Engineer: The target is a helix-turn-helix protein from an unclassified Microbacterium, possibly just one domain of it.

Target sequence: MTLIEEAQLLKALPTPAEARRIREAAGIGVGRLAAEVGVNRVTINMWETGKRRPRGEFRIRYARALADLKHVLEAA

Starting antibody Fv, numbered sequentially along each chain: VH: EVQLVESGGGLVKPGGSLKLSCAASGFTFSYAWMSWVRQSPEKRLEWVATINLRGYVKYYPDSVKGRFTISRDNAKNTLYLQMSSLRSDDTAIYYCTRASIRVDGLDYWGQGTILTVSS VL: DIVVTQSPKFMSTSAGDRVSITCKARQDVENSLNWYQQKPGQSPKLLIYRASTRYTGVPDRFTGSGSGTDFTLTISSVQSEDVADYFCQQDYDMPYTFGAGTKLELK

Analyst: Every structure and outcome here comes from comparing computed predictions, and none is measured.

Engineer: The first trial pairs heavy-chain L53Y and Y56W. How does it fare?

Analyst: It ranks far lower, so the starting design stays as the template. In CDR-H2, Leu53 lies against target Glu36 and hydrogen-bonds to it through the backbone, while Tyr56 rests on target Arg61. The variant has no reliable placement. Either larger ring may crowd the interface.

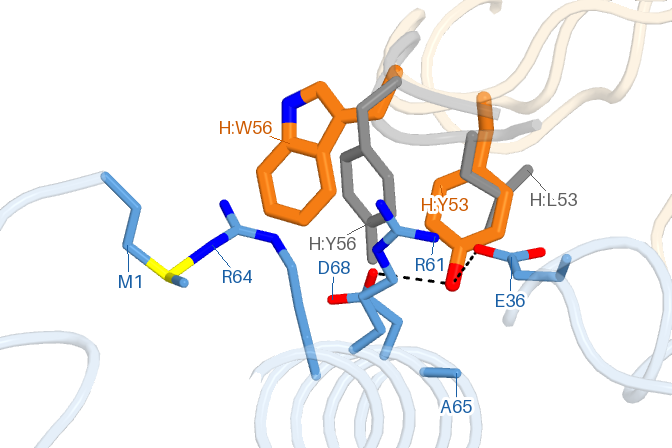
Heavy-chain L53Y and Y56W near target Glu36, Arg61, Arg64 and Asp68, with old side chains gray, new ones orange and target residues blue. In every panel, a dashed line is a polar contact in that particular model; the discussion ignores those that don't recur across predictions.

Engineer: What about heavy-chain K58A with L106M?

Analyst: Predicted affinity rises, and this becomes the template. Neither position touches the target steadily, before or after. Heavy-chain Tyr31 gains contact with target His71, while heavy-chain Asp104 loses a backbone hydrogen bond to target Arg32. Any benefit seems indirect.

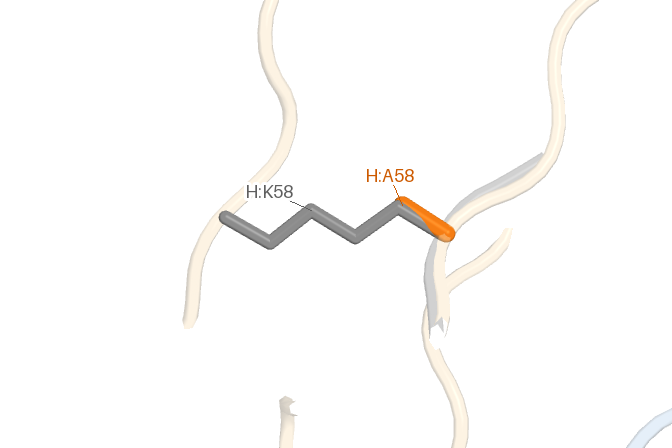
Heavy-chain K58A, with no target residue close enough to draw.

Engineer: And heavy-chain N52K plus G105R?

Analyst: The calculation strongly disfavors them and yields no trustworthy complex. Asn52 nestles against target Glu36 and hydrogen-bonds to its backbone, and Gly105 grazes target Arg32. Lysine may be too long for that bond, or the new arginine may repel Arg32.

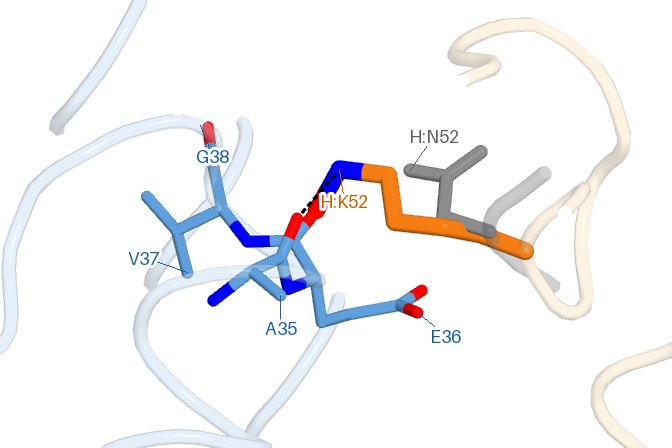
Heavy-chain N52K beside target Ala35, Glu36, Val37 and Gly38.

Engineer: Next is heavy-chain N52Q with light-chain Y92V.

Analyst: That is much less likely to bind, by the model, and the docking is again uncertain. Glutamine keeps the amide of Asn52 but may overshoot the target's Glu36 backbone. Valine removes a CDR-L3 ring that lies against target Arg41. Either could be responsible.

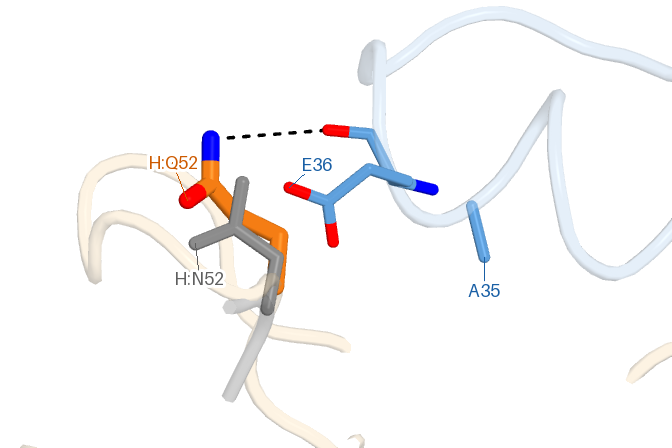
Heavy-chain N52Q beside target Ala35 and Glu36.

Engineer: How do heavy-chain Y59M and R102F do?

Analyst: Predicted affinity falls sharply, with no dependable binding arrangement. Tyr59 covers target Ala35 and hydrogen-bonds to its backbone, a bond methionine's side chain cannot supply. Arg102, in CDR-H3, only brushes target Val72 and Ala76, but phenylalanine there could share the blame.

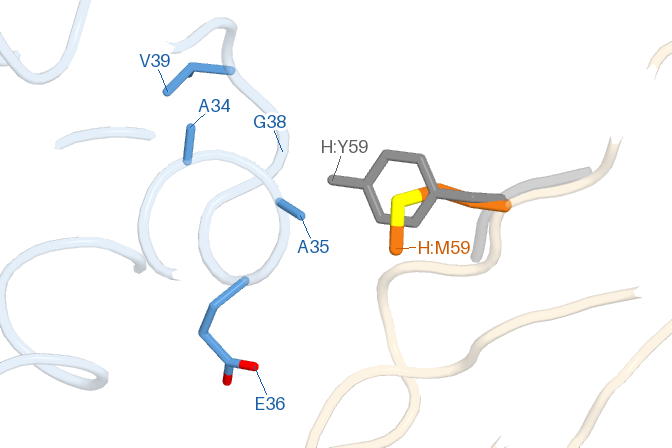
Heavy-chain Y59M near target Ala34, Ala35, Glu36 and Gly38.

Engineer: What happens with heavy-chain D104Q and light-chain S32D?

Analyst: The pair ranks far higher and is carried forward. Asp104 gives up its salt bridge to target Arg32, but Gln104 lies against that arginine and hydrogen-bonds to the backbone of target Gly29. Light-chain position 32 goes from no steady contact to skimming target Arg41, which also gains a hydrogen bond from light-chain Tyr92. Heavy-chain Arg102 settles against target Val72. Glutamine's reach and hydrogen-bond donor plausibly help, as might an acid near Arg41, but neither mutation is tested alone.

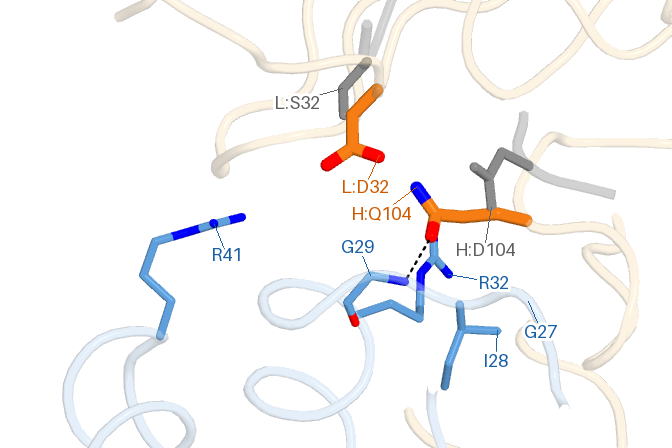
Heavy-chain D104Q and light-chain S32D with target Ile28, Gly29, Arg32 and Arg41.

Engineer: And heavy-chain Y59G with A99P?

Analyst: Those rank far lower. Gly59 loses both the packing and the hydrogen bond at target Ala35, while Pro99, like alanine, scarcely reaches target Arg32. The antibody shifts, and heavy-chain Asn52 and Leu53 lose their backbone-mediated bonds with target Glu36, though Asn52 finds another to that residue. Tyr59 may anchor the loop, although proline could also distort CDR-H3.

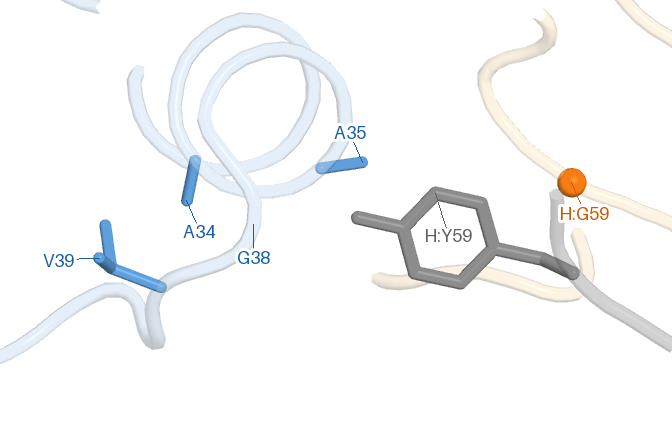
Heavy-chain Y59G near target Ala34, Ala35, Gly38 and Val39.

Engineer: What does light-chain T53N do alone?

Analyst: The calculation favors it, so it joins the template. This CDR-L2 position has no steady target contact with either side chain, and heavy-chain Arg102 loses its packing on target Val72. The contacts don't explain the gain.

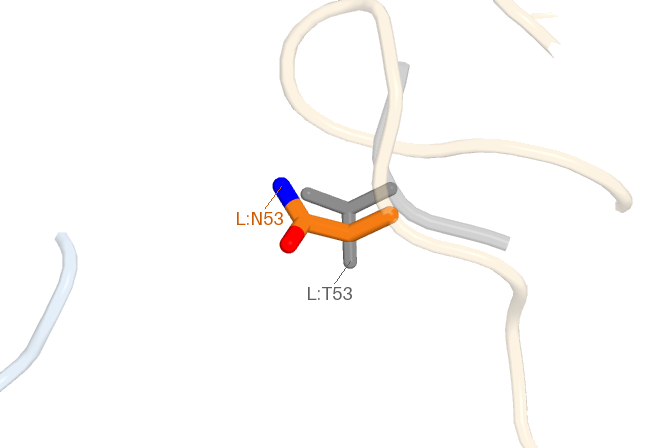
Light-chain T53N, with no target residue near enough to show.

Engineer: And heavy-chain L53I?

Analyst: Predicted affinity drops steeply. Isoleucine keeps leucine's packing and backbone hydrogen bond at target Glu36, so no lost contact accounts for it. Branching closer to the backbone may suit this loop poorly.

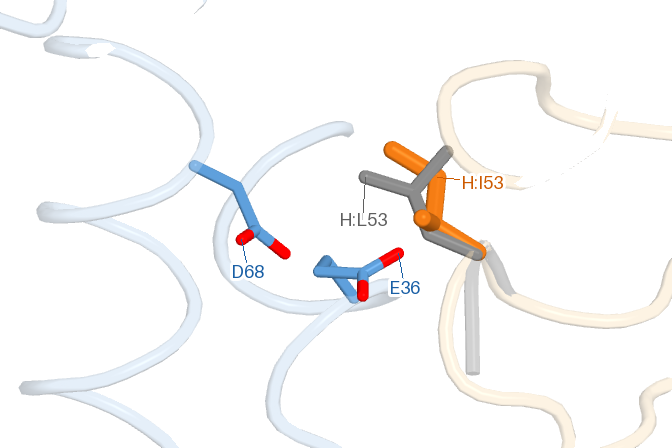
Heavy-chain L53I beside target Glu36 and Asp68.

Engineer: Then heavy-chain L53M with light-chain D91V?

Analyst: The model makes that far less likely to bind. Met53 retains the contacts with target Glu36, but Val91 loses aspartate's faint touch on target Arg32. Heavy-chain Gln104 loses its hydrogen bonds to target Gly29 and Arg32, and heavy-chain Tyr31 leaves target Asp68. A new salt bridge from light-chain Asp32 to target Arg41 doesn't compensate. Removing an acid near Arg32 may matter, as may replacing leucine.

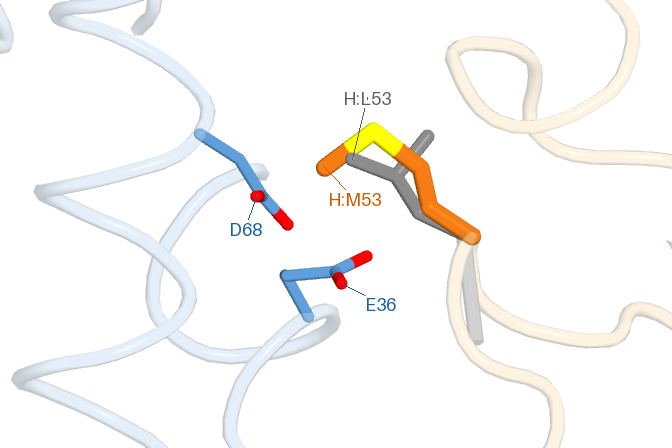
Heavy-chain L53M beside target Glu36 and Asp68.

Engineer: What about heavy-chain W33D and light-chain Y96D?

Analyst: They are heavily disfavored by the calculation, which cannot place the antibody with confidence. Trp33, in CDR-H1, spans target Ile28 and Arg32 and hydrogen-bonds to target Glu36, while Tyr96 just reaches Arg32. Two acids might seem to suit an arginine, but they remove aromatic surface, and Asp33 would probably repel Glu36.

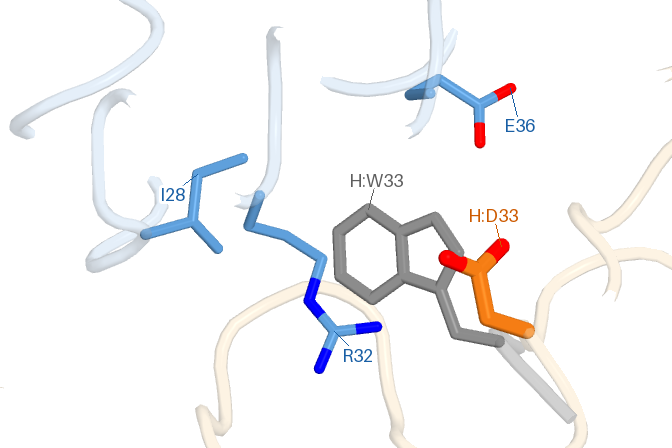
Heavy-chain W33D laid onto the template's pose, with target Ile28, Arg32 and Glu36.

Engineer: How does heavy-chain R54S fare?

Analyst: It ranks much lower. Arg54 forms a salt bridge with target Asp68 and lies along target Arg64 despite their like charges. Serine merely grazes target Glu36. Heavy-chain Tyr56 also leaves target Arg61, and light-chain Arg50 stops packing against target Gly27. The bridge and long side chain appear to outweigh the repulsion.

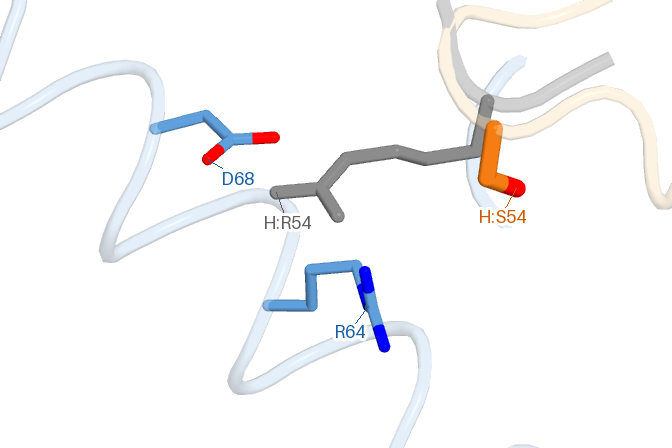
Heavy-chain R54S near target Arg64 and Asp68.

Engineer: Next come heavy-chain Y59F and R102Q.

Analyst: Predicted affinity falls. Phe59 still covers target Ala35 but lacks the hydroxyl for the hydrogen bond. Arg102 has a backbone-to-backbone bond with target Ala26 in the template, whereas Gln102 only brushes Ala26, Gly27, Leu73 and Ala76. Either lost bond could explain it.

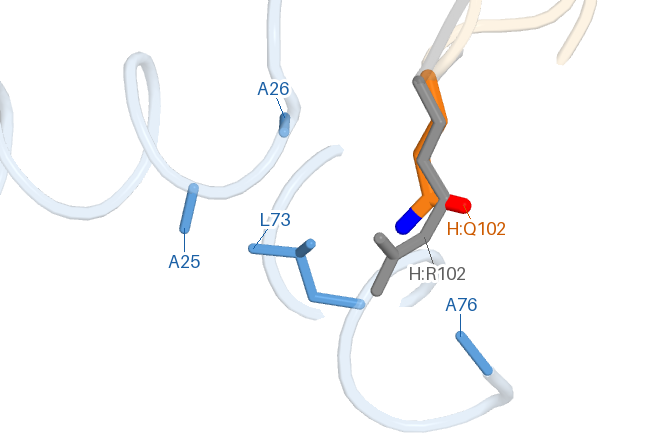
Heavy-chain R102Q near target Ala25, Ala26, Leu73 and Ala76.

Engineer: And heavy-chain L53K with Y59N?

Analyst: That combination ranks far lower. Lys53 keeps the contacts with target Glu36 and adds a salt bridge to target Asp68, though heavy-chain Tyr31 loses its hold there. Asn59 no longer meets target Ala35 steadily, perhaps because it is too short. An extra salt bridge doesn't guarantee a better prediction.

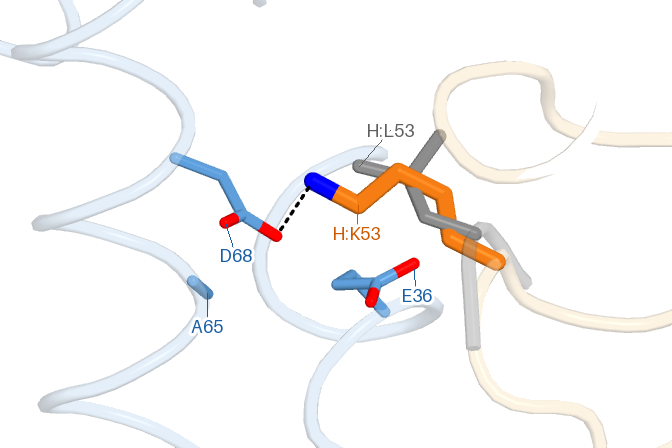
Heavy-chain L53K with target Glu36, Ala65 and Asp68.

Engineer: What about heavy-chain Y59H and light-chain Y92W?

Analyst: This pair is more likely to bind, by the model, and becomes the template. Like tyrosine, His59 offers a ring and a donor, preserving both interactions with target Ala35. Trp92 keeps the packing and backbone hydrogen bond at target Arg41, although light-chain Asp93 loses its salt bridge there. One or both rings may fit better, but the contacts don't say which.

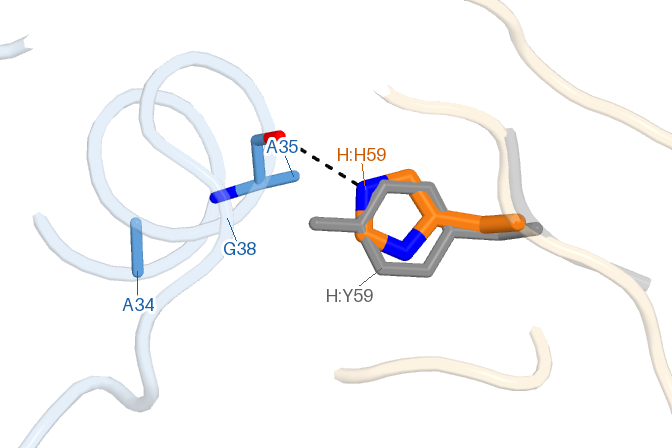
Heavy-chain Y59H near target Ala34, Ala35 and Gly38.

Engineer: How about heavy-chain A99V and R102L?

Analyst: The calculation disfavors them. Val99, like alanine, hardly touches target Arg32. Leu102 rests on target Ala26 and Val72 but loses the backbone bond to Ala26. Heavy-chain His59 loses its bond to target Ala35, and heavy-chain Ile101 slips off Ala26. These losses seem to outweigh the gains, which include a salt bridge from light-chain Asp91 to target Arg32.

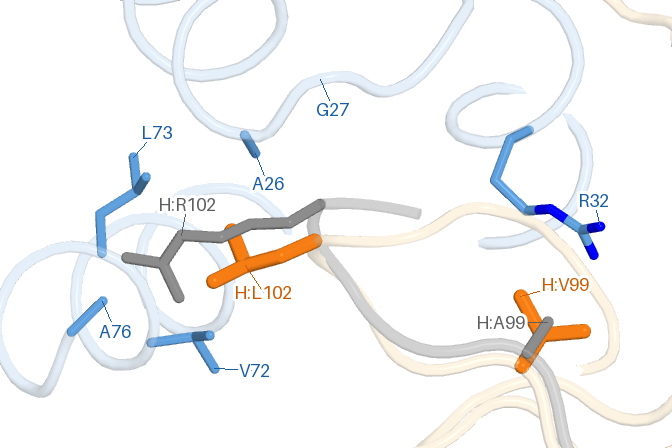
Heavy-chain R102L and A99V with target Ala26, Arg32, Val72 and Leu73.

Engineer: And heavy-chain Y31F with light-chain W92Y?

Analyst: The ranking is essentially unchanged, so the template stays. Phe31 lies against target Asp68, His71 and Val72 just as tyrosine does, and Tyr92 matches tryptophan's contacts with target Arg41. Unless the effects cancel, the hydroxyl at 31 is dispensable and either ring serves at 92.

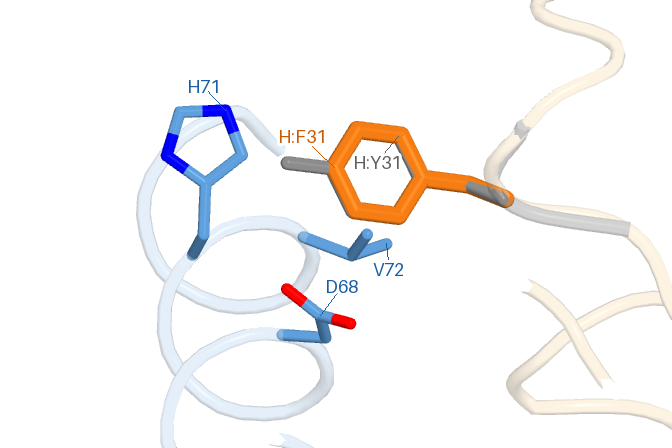
Heavy-chain Y31F against target Asp68, His71 and Val72.

Engineer: Which design is best overall?

Analyst: The one carrying heavy-chain K58A, Y59H, D104Q and L106M with light-chain S32D, T53N and Y92W. It ranks far above the start, with a confidently predicted interface.

Its sequence is: VH: EVQLVESGGGLVKPGGSLKLSCAASGFTFSYAWMSWVRQSPEKRLEWVATINLRGYVAHYPDSVKGRFTISRDNAKNTLYLQMSSLRSDDTAIYYCTRASIRVQGMDYWGQGTILTVSS VL: DIVVTQSPKFMSTSAGDRVSITCKARQDVENDLNWYQQKPGQSPKLLIYRASNRYTGVPDRFTGSGSGTDFTLTISSVQSEDVADYFCQQDWDMPYTFGAGTKLELK

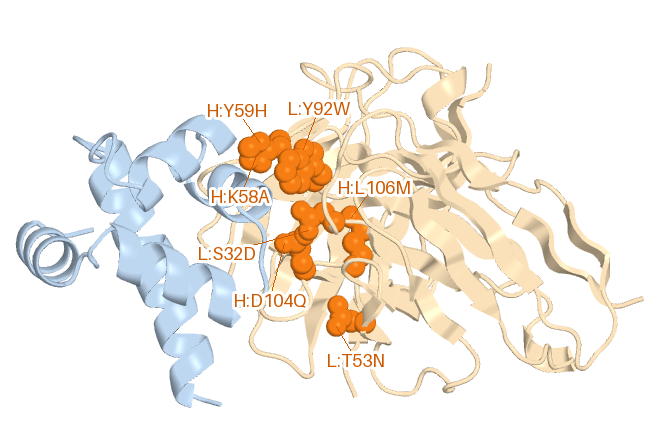
The whole final complex, target pale blue and antibody pale orange, with side chains that differ from the start as orange spheres.

Engineer: So what does this target want from a binder?

Analyst: The predictions favor surrounding target Glu36 with heavy-chain Trp33, Asn52 and Leu53, where even isoleucine is disfavored. They favor heavy-chain Arg54 reaching target Asp68, and a ring with a hydrogen-bond donor, histidine or tyrosine, at heavy-chain 59 against target Ala35.

In CDR-H3, the best design has hydrophobic Ile101 against target Ala26, Leu69 and Val72, Arg102 bonding to the Ala26 backbone, and Gln104 bridging target Gly29 and Arg32. Aromatic rings suit heavy-chain 31, over target His71 and Val72, and light-chain 92, against target Arg41.

The predictions argue against shortening Arg54 and, less certainly because those mutations come in pairs, against lengthening Asn52, putting an acid in place of Trp33, or losing the ring or donor at heavy-chain 59. They favor preserving close packing and hydrogen bonds to the target's backbone over simply adding salt bridges.